# Designing a minibinder against the radical SAM domain of MXAN_6459

The target is the radical SAM core domain of the probable RNA methyltransferase MXAN_6459 from Myxococcus xanthus.

Target sequence: FDEKYVICVSSQVGCALACDFCMTGKLGFKRNLQTWEILDQVLQVREEADRPVRGVVFMGMGEPLLNYKETLRAADILRHPAGFSIAGEAITFSTAGHVPAIRRYVREGHPYRLAFSVTSAIAEKRAKVLPIEKTHPLPELIAAIREYSEVRRERAMIAYVAISGFNMGREDAEALKVAFEGIRIKVDLIDVTDPTGKYLPPTPEELSAFRDHLQILKSPVARRYSGGK

Starting binder: MSPKLRDRRRLFQAVLDASAQRLEEMLAAGQLGTFEDLDRLVGLIGRYAERFQADPRRVRRLLRAIERMREELRRQ

The predicted pose of the binder on its target:
Amino acid sequence: FDEKYVICVSSQVGCALACDFCMTGKLGFKRNLQTWEILDQVLQVREEADRPVRGVVFMGMGEPLLNYKETLRAADILRHPAGFSIAGEAITFSTAGHVPAIRRYVREGHPYRLAFSVTSAIAEKRAKVLPIEKTHPLPELIAAIREYSEVRRERAMIAYVAISGFNMGREDAEALKVAFEGIRIKVDLIDVTDPTGKYLPPTPEELSAFRDHLQILKSPVARRYSGGK
Amino acid sequence: MSPKLRDRRRLFQAVLDASAQRLEEMLAAGQLGTFEDLDRLVGLIGRYAERFQADPRRVRRLLRAIERMREELRRQ
């Protein structure tokens, strides 16, 4: 029984959607990574690792669905038996919610999982940290998530970046319940990583209280730690 | 050859094939990359090809696609 781990990869240099915690947020978008550059990130880890790769998550720099062709081509090679032989359900694209790209993805029937970066179901809060709220408001994203979940016949994975004193209250859990009514979801809580110190991860007490608040969702809630540095 | 080297060789060769195919598709569609993209790809070849004992035919295929793309870029 070999122990395995999950590799986090980037899809762009810079961030096309400029989230407020991004280390390169002030630099903006620089370029898309090529298929070989995405795959090289996995090669580098495989050269250093002494155990098999369990999965790959596109949660590093960039919005993978805005580097659509290169991201999917890389994922196809990661999955292929003659390539990296990683199960399709072990490959995940984390998306901030570019609705047209999500709808294209669903329509084309690709096998990889999507994780949807919601971070707040309260529009004013979401807009402060995810600028895409202004172009693709949460109701549009929710509609796309519903479509994805129905087509895939699975719980939609909701990525929730936990920020101390910001999105950890009872009202935040209530907003999630209202927004996702009628959609089967699971929530992955991810501590914020902000090198500027503007946003801090929750204390253990805050996290515990928020998990209690989230019980109203009657949905699975898990904590994910940030992979690699 | 060790099991680790055999595995790394296989994975790198998949990257060589995917890269060559991608460049060949771009050439056929009239889509050109940049010299910087191609330089990075040459660097990737240099990083792994000898160490992972990659099949010389696969390396040559990719290098030929790179050169064809460079030639088209110079015509710009």

All structures here are computed rather than measured, so every effect on binding is a prediction.

## Helix 2 and the target's acidic side chains

The first mutant, Arg51Leu, is predicted to be severely damaging. In the starting design, Arg51 on the binder's second helix forms a salt bridge with target Glu47. Leucine cannot pair with a carboxylate, and the model no longer places the binder reliably, which suggests that this bridge is an anchor. The starting design remains the incumbent, the best so far.

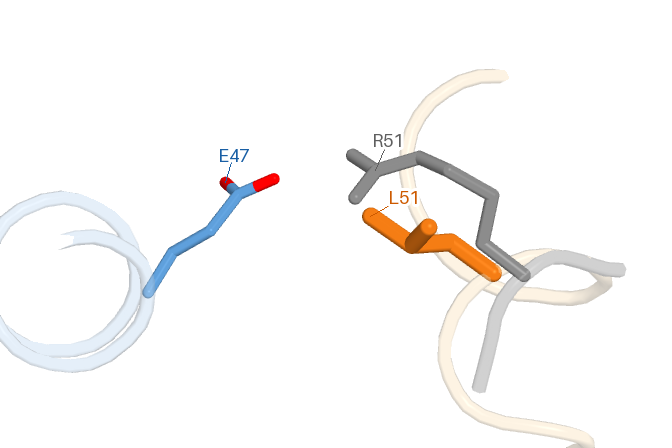
Arg51Leu beside target Glu47, with the old side chain in gray, the new one in orange and target residues in blue. These views use one predicted model apiece and draw its polar contacts as dashes; the discussion ignores those that don't recur across predictions.

With Gly33Leu and Arg47Lys, the binder is more likely to bind, by the model, and this pair enters the incumbent. Gly33, in a binder loop, has no consistent partner, whereas leucine rests against target Trp36. On helix 2, lysine preserves arginine's salt bridge to target Asp40. Binder Lys4 also gains a bridge to target Asp50, while a few contacts lapse, including the hydrogen bond from binder Asp37 to target Gln34. Covering the tryptophan may supply the benefit, but neither mutation is tested alone.

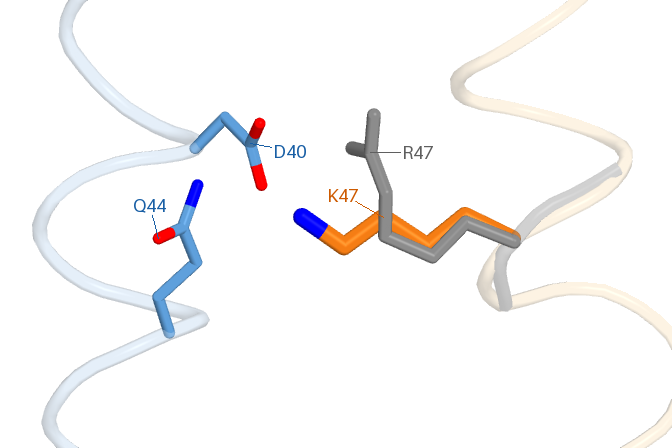
Arg47Lys with target Asp40 and Gln44.

Leu44Phe is predicted to be tolerated, with no clear gain, so the incumbent keeps leucine. The leucine lies against target Asp40, and the larger ring also reaches Trp36 and Leu43. Meanwhile, contacts on binder helix 1 are reshuffled: some appear, but Arg8 loses its hydrogen bond to the backbone of target Glu47, and Val15 leaves target Phe84. The gains and losses may cancel.

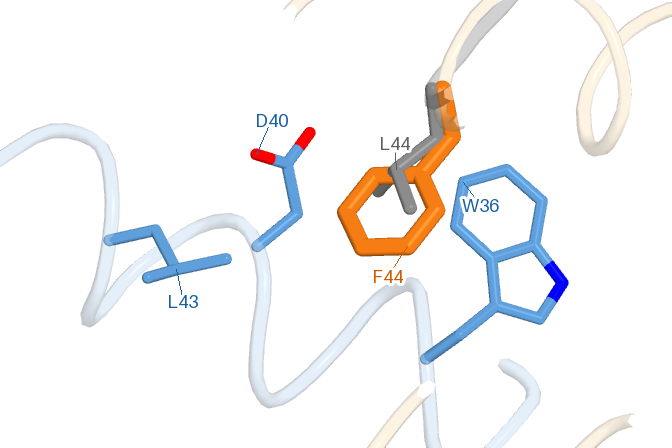
Leu44Phe among target Trp36, Asp40 and Leu43.

The prediction for Tyr48Arg is harmful. Binder Tyr48 hydrogen-bonds to target Asp40 and lays its ring against Asp40 and Leu43. Arginine still touches Leu43 and forms salt bridges with target Asp40 and Glu47, but binder Lys47 loses its own bridge to Asp40. The neighboring cations may compete for one carboxylate, and a flexible chain may fill this space less well than a ring. Tyrosine stays.

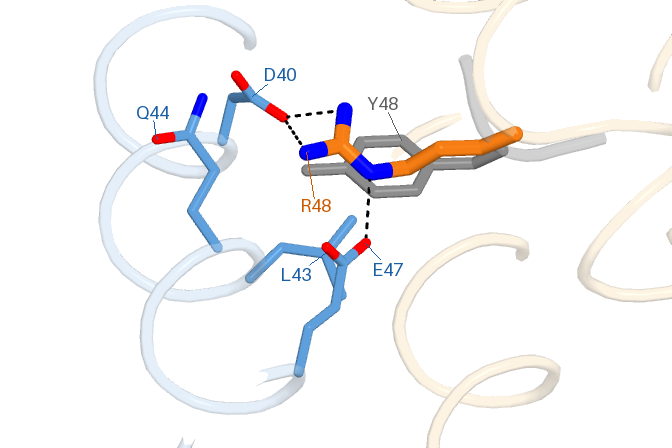
Tyr48Arg with target Asp40, Leu43, Gln44 and Glu47.

## Helix 1 beside the target's Phe84 loop

Leu11Gly is predicted to be advantageous and is carried forward. Leucine on helix 1 contacts target Arg46 and Phe84, while glycine only grazes Leu43, Gly83 and Phe84. Other binder residues gain partners, however: Arg10 meets target Ala82, Phe12 meets Leu43, and Asp37 meets Gln34. Although glycine usually destabilizes a helix, removing bulk here may let this one settle more favorably on the target.

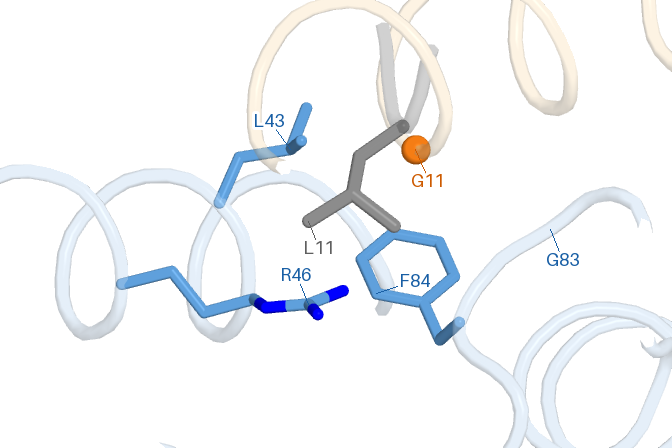
Leu11Gly facing target Leu43, Arg46, Gly83 and Phe84.

Combining Gly11Ile with Arg40Trp makes the design far less likely to bind, by the model, and no dependable pose emerges. Isoleucine puts a branched side chain back beside the target loop. Tryptophan, on helix 2, removes the charge through which binder Arg40 pairs with target Glu37. Crowding, the lost bridge or both could be responsible, and neither mutation is kept.

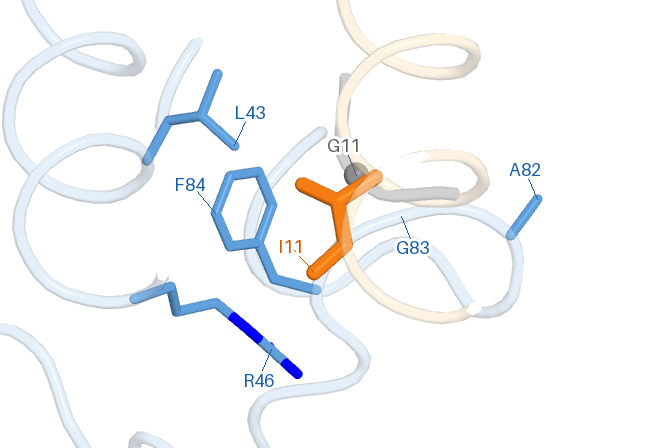
Gly11Ile with target Leu43, Arg46, Ala82, Gly83 and Phe84.

## Around target Gln34, Trp36 and Glu37

Arg40Glu is predicted to be very harmful. Binder Arg40 sits between opposite target charges, close to Arg31 and bridged to Glu37. Glutamate removes the repulsion from Arg31 but brings a negative charge next to Glu37, and binder Asp37 slips off target Gln34. Complementing Glu37 appears to matter more than avoiding Arg31, so the incumbent retains arginine.

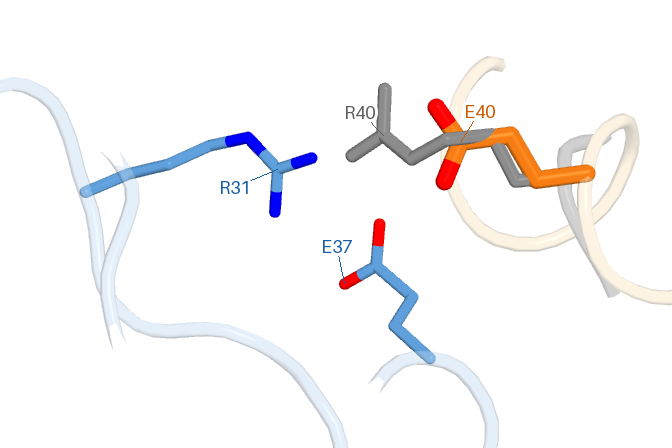
Arg40Glu near target Arg31 and Glu37.

One helical turn away, Asp37Tyr is predicted to be damaging and is set aside. The binder's aspartate touches target Gln34 and lies near the like charge of Glu37. Tyrosine removes that repulsion, contacts target Arg31, Gln34 and Glu37, and hydrogen-bonds to the backbone of Asn32. These contacts look favorable and do not explain the result.

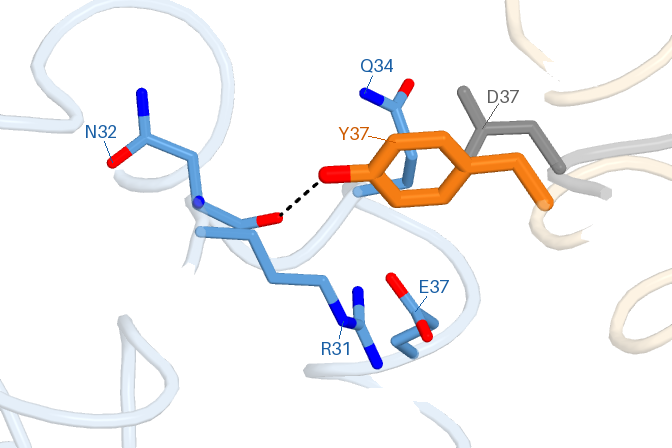
Asp37Tyr with target Arg31, Asn32, Gln34 and Glu37.

The mutant carrying Arg22Lys and Leu41Tyr is much less likely to bind than the incumbent, by the model. On helix 1, lysine keeps arginine's hydrogen bond to target Gln34 and its bridge to Glu70, but no longer leans on Arg73. On helix 2, tyrosine keeps leucine's contact with target Trp36 and adds a hydrogen bond to Gln34. Around the tryptophan, binder Arg40 gains contact while Leu23 and Leu33 lose it. Poorer hydrophobic cover of Trp36 is a plausible cause, though it cannot be assigned to either mutation.

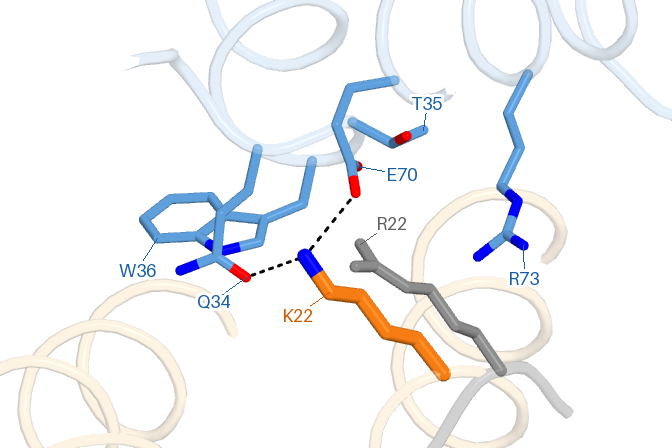
Arg22Lys with target Gln34, Thr35, Trp36, Glu70 and Arg73.

## Along the target helix from Trp36 to Glu47

Together, Leu44Ser and Phe52Ile are predicted to be strongly damaging. In the incumbent, these helix 2 residues rest on target Asp40 and Glu47, respectively. Serine is small and polar, and isoleucine lacks a broad aromatic face, so both could reduce the surface buried. The model cannot settle on a pose for this mutant, which leaves their separate effects unknown.

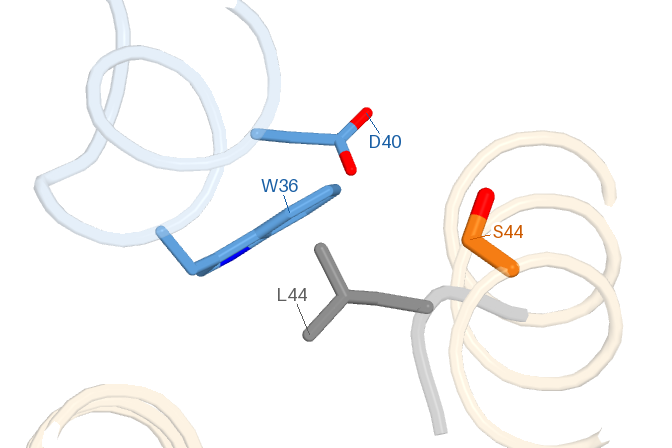
Leu44Ser beside target Trp36 and Asp40.

For Asp37Leu with Leu44Arg, the prediction is again very harmful. Binder Leu37 gives up aspartate's contact with target Gln34 and only brushes Arg31, Trp36 and Glu37. Binder Arg44 stays against target Asp40 and adds a salt bridge to it. A second bridge appears, from binder Glu25 to target Arg73, but binder Leu23 and Leu33 both leave Trp36. The new charge pairs apparently fail to compensate for the lost packing.

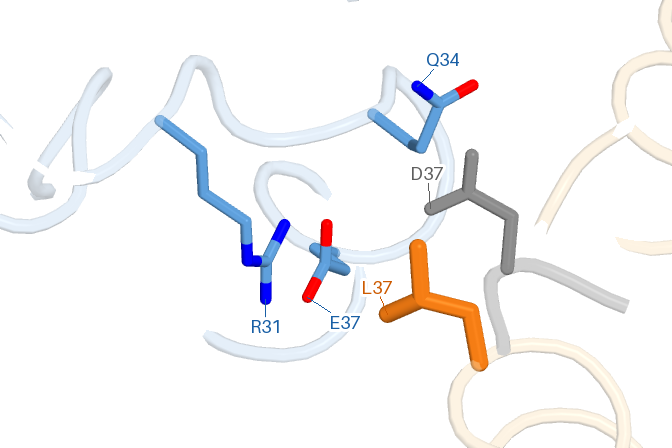
Asp37Leu with target Arg31, Gln34 and Glu37.

On helix 1, Arg8Ala plus Phe12Tyr makes binding less likely, by the model. Binder Arg8 lies along target Glu47 and hydrogen-bonds to its backbone, whereas alanine merely skims Leu43. Binder Lys4 takes over the Glu47 contacts, and either ring at position 12 touches target Leu43. Lysine may be an incomplete substitute for the arginine, although the added hydroxyl or contacts lost farther away could also contribute. The incumbent is unchanged.

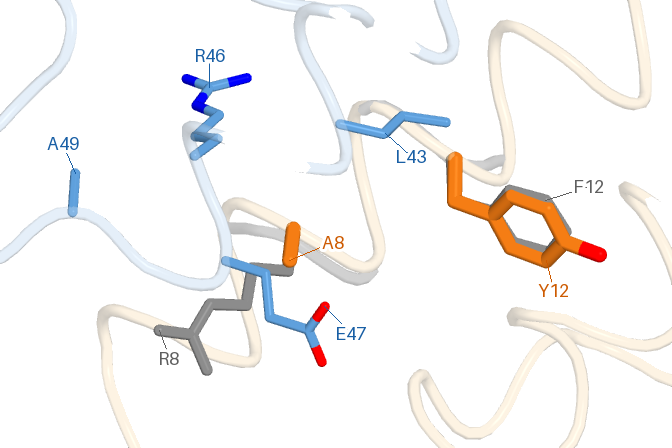
Arg8Ala and Phe12Tyr with target Leu43, Arg46, Glu47 and Ala49.

Leu44Phe, now made in the Gly11 background, is predicted to be helpful and joins the incumbent. As before, the ring extends the contact from target Asp40 to Trp36 and Leu43. Binder Leu23 loses touch with Trp36, and binder Asp37 is no longer close to the like charge of target Glu37. This time the hydrogen bond from binder Arg8 survives, as does the contact of Val15 with target Phe84. The two Leu44Phe mutants differ only at position 11, so glycine may give the binder room to accommodate the ring. A mutation's value can depend on the rest of the sequence.

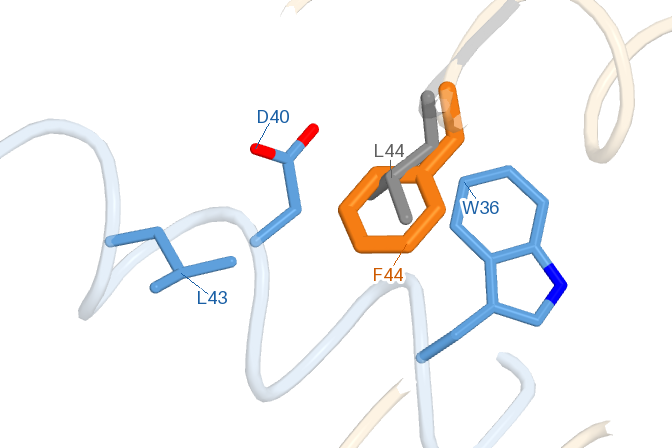
Leu44Phe with target Trp36, Asp40 and Leu43.

Asp7Glu and Val15Tyr, both on helix 1, are predicted to be severely damaging as a pair, and the binder's position becomes uncertain. In the incumbent, Asp7 forms a salt bridge with target Arg46, and Val15 nestles among target Trp36, Leu39 and Phe84. Tyrosine may be too large for that hydrophobic patch. Glutamate conserves the charge, but its extra length could disturb the bridge.

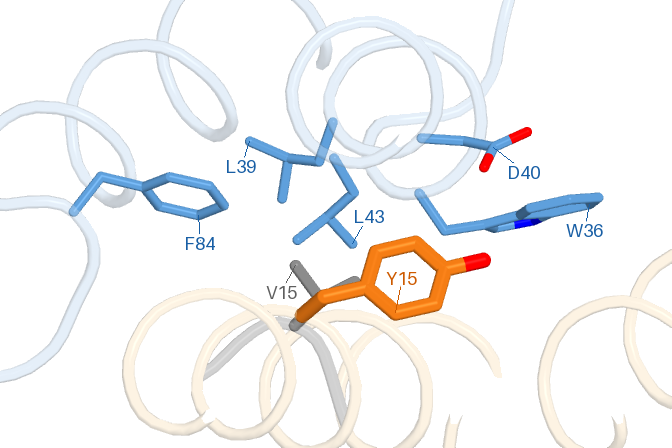
Val15Tyr with target Trp36, Leu39, Asp40, Leu43 and Phe84.

## The two ends of helix 2's contact surface

Phe52Arg is predicted to be harmful, so phenylalanine stays. The binder trades a ring lying against target Glu47 for a salt bridge to it, and Arg8 gains a hydrogen bond to the backbone of target Arg46. Because binder Arg51 already pairs with Glu47, another cation may offer less than the ring's packing does.

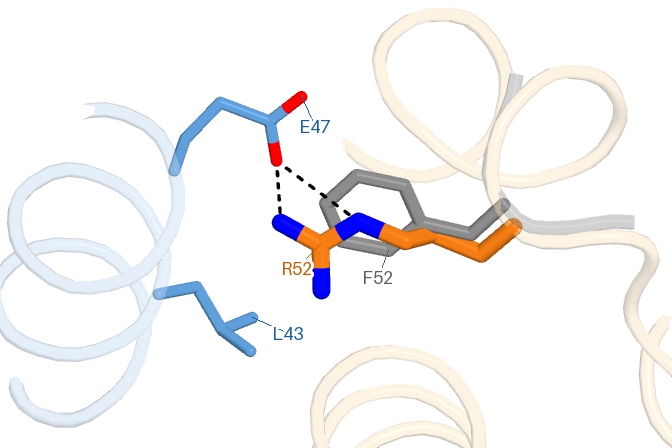
Phe52Arg beside target Leu43 and Glu47.

Asp37Glu with Glu50Arg is predicted to be harmless, but does not displace the incumbent. Binder Asp37 hydrogen-bonds to target Gln34, which the longer glutamate scarcely contacts. Binder position 50 has no stable partner with either charge. Neither that hydrogen bond nor the charge at 50 seems essential, though opposing effects could be hidden in the pair.

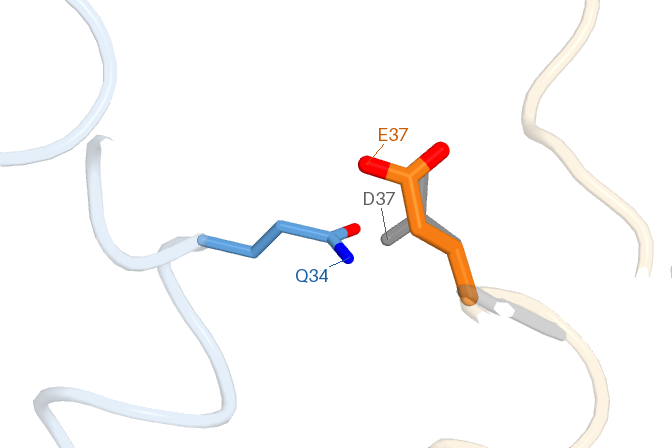
Asp37Glu next to target Gln34.

## The whole interface

The best design carries Leu11Gly, Gly33Leu, Leu44Phe and Arg47Lys. By the model, it is far more likely to bind than the starting design, and its interface is predicted with confidence.

Final binder: MSPKLRDRRRGFQAVLDASAQRLEEMLAAGQLLTFEDLDRLVGFIGKYAERFQADPRRVRRLLRAIERMREELRRQ

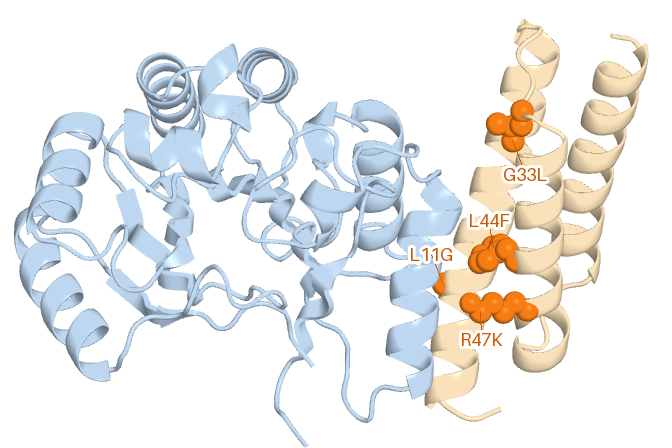
The final complex, with the target in pale blue, the binder in pale orange and side chains that differ from the start as orange spheres.

The predictions favor hydrophobic cover over target Trp36, Leu39, Leu43 and Phe84. The binder supplies it with compact Val15, aliphatic Leu41 and the rings of Phe12 and Phe44, the last being advantageous only once position 11 is glycine. Leucine at binder position 33 is favored in combination with Lys47.

Around this patch, they favor complementary charges: binder Arg40, Lys47 and Arg51 against target Glu37, Asp40 and Glu47, respectively, and binder Asp7 against target Arg46. Binder Arg8 adds a hydrogen bond to the target backbone, while aromatic Tyr48 and Phe52 lie along the target helix.

The changes to avoid, by the model, are leucine at binder position 51, an acid at 40, tyrosine at 37, and arginine in place of the rings at 48 or 52. Evidence from paired mutations also cautions against bulk at 11 or 15 and polar side chains at 44.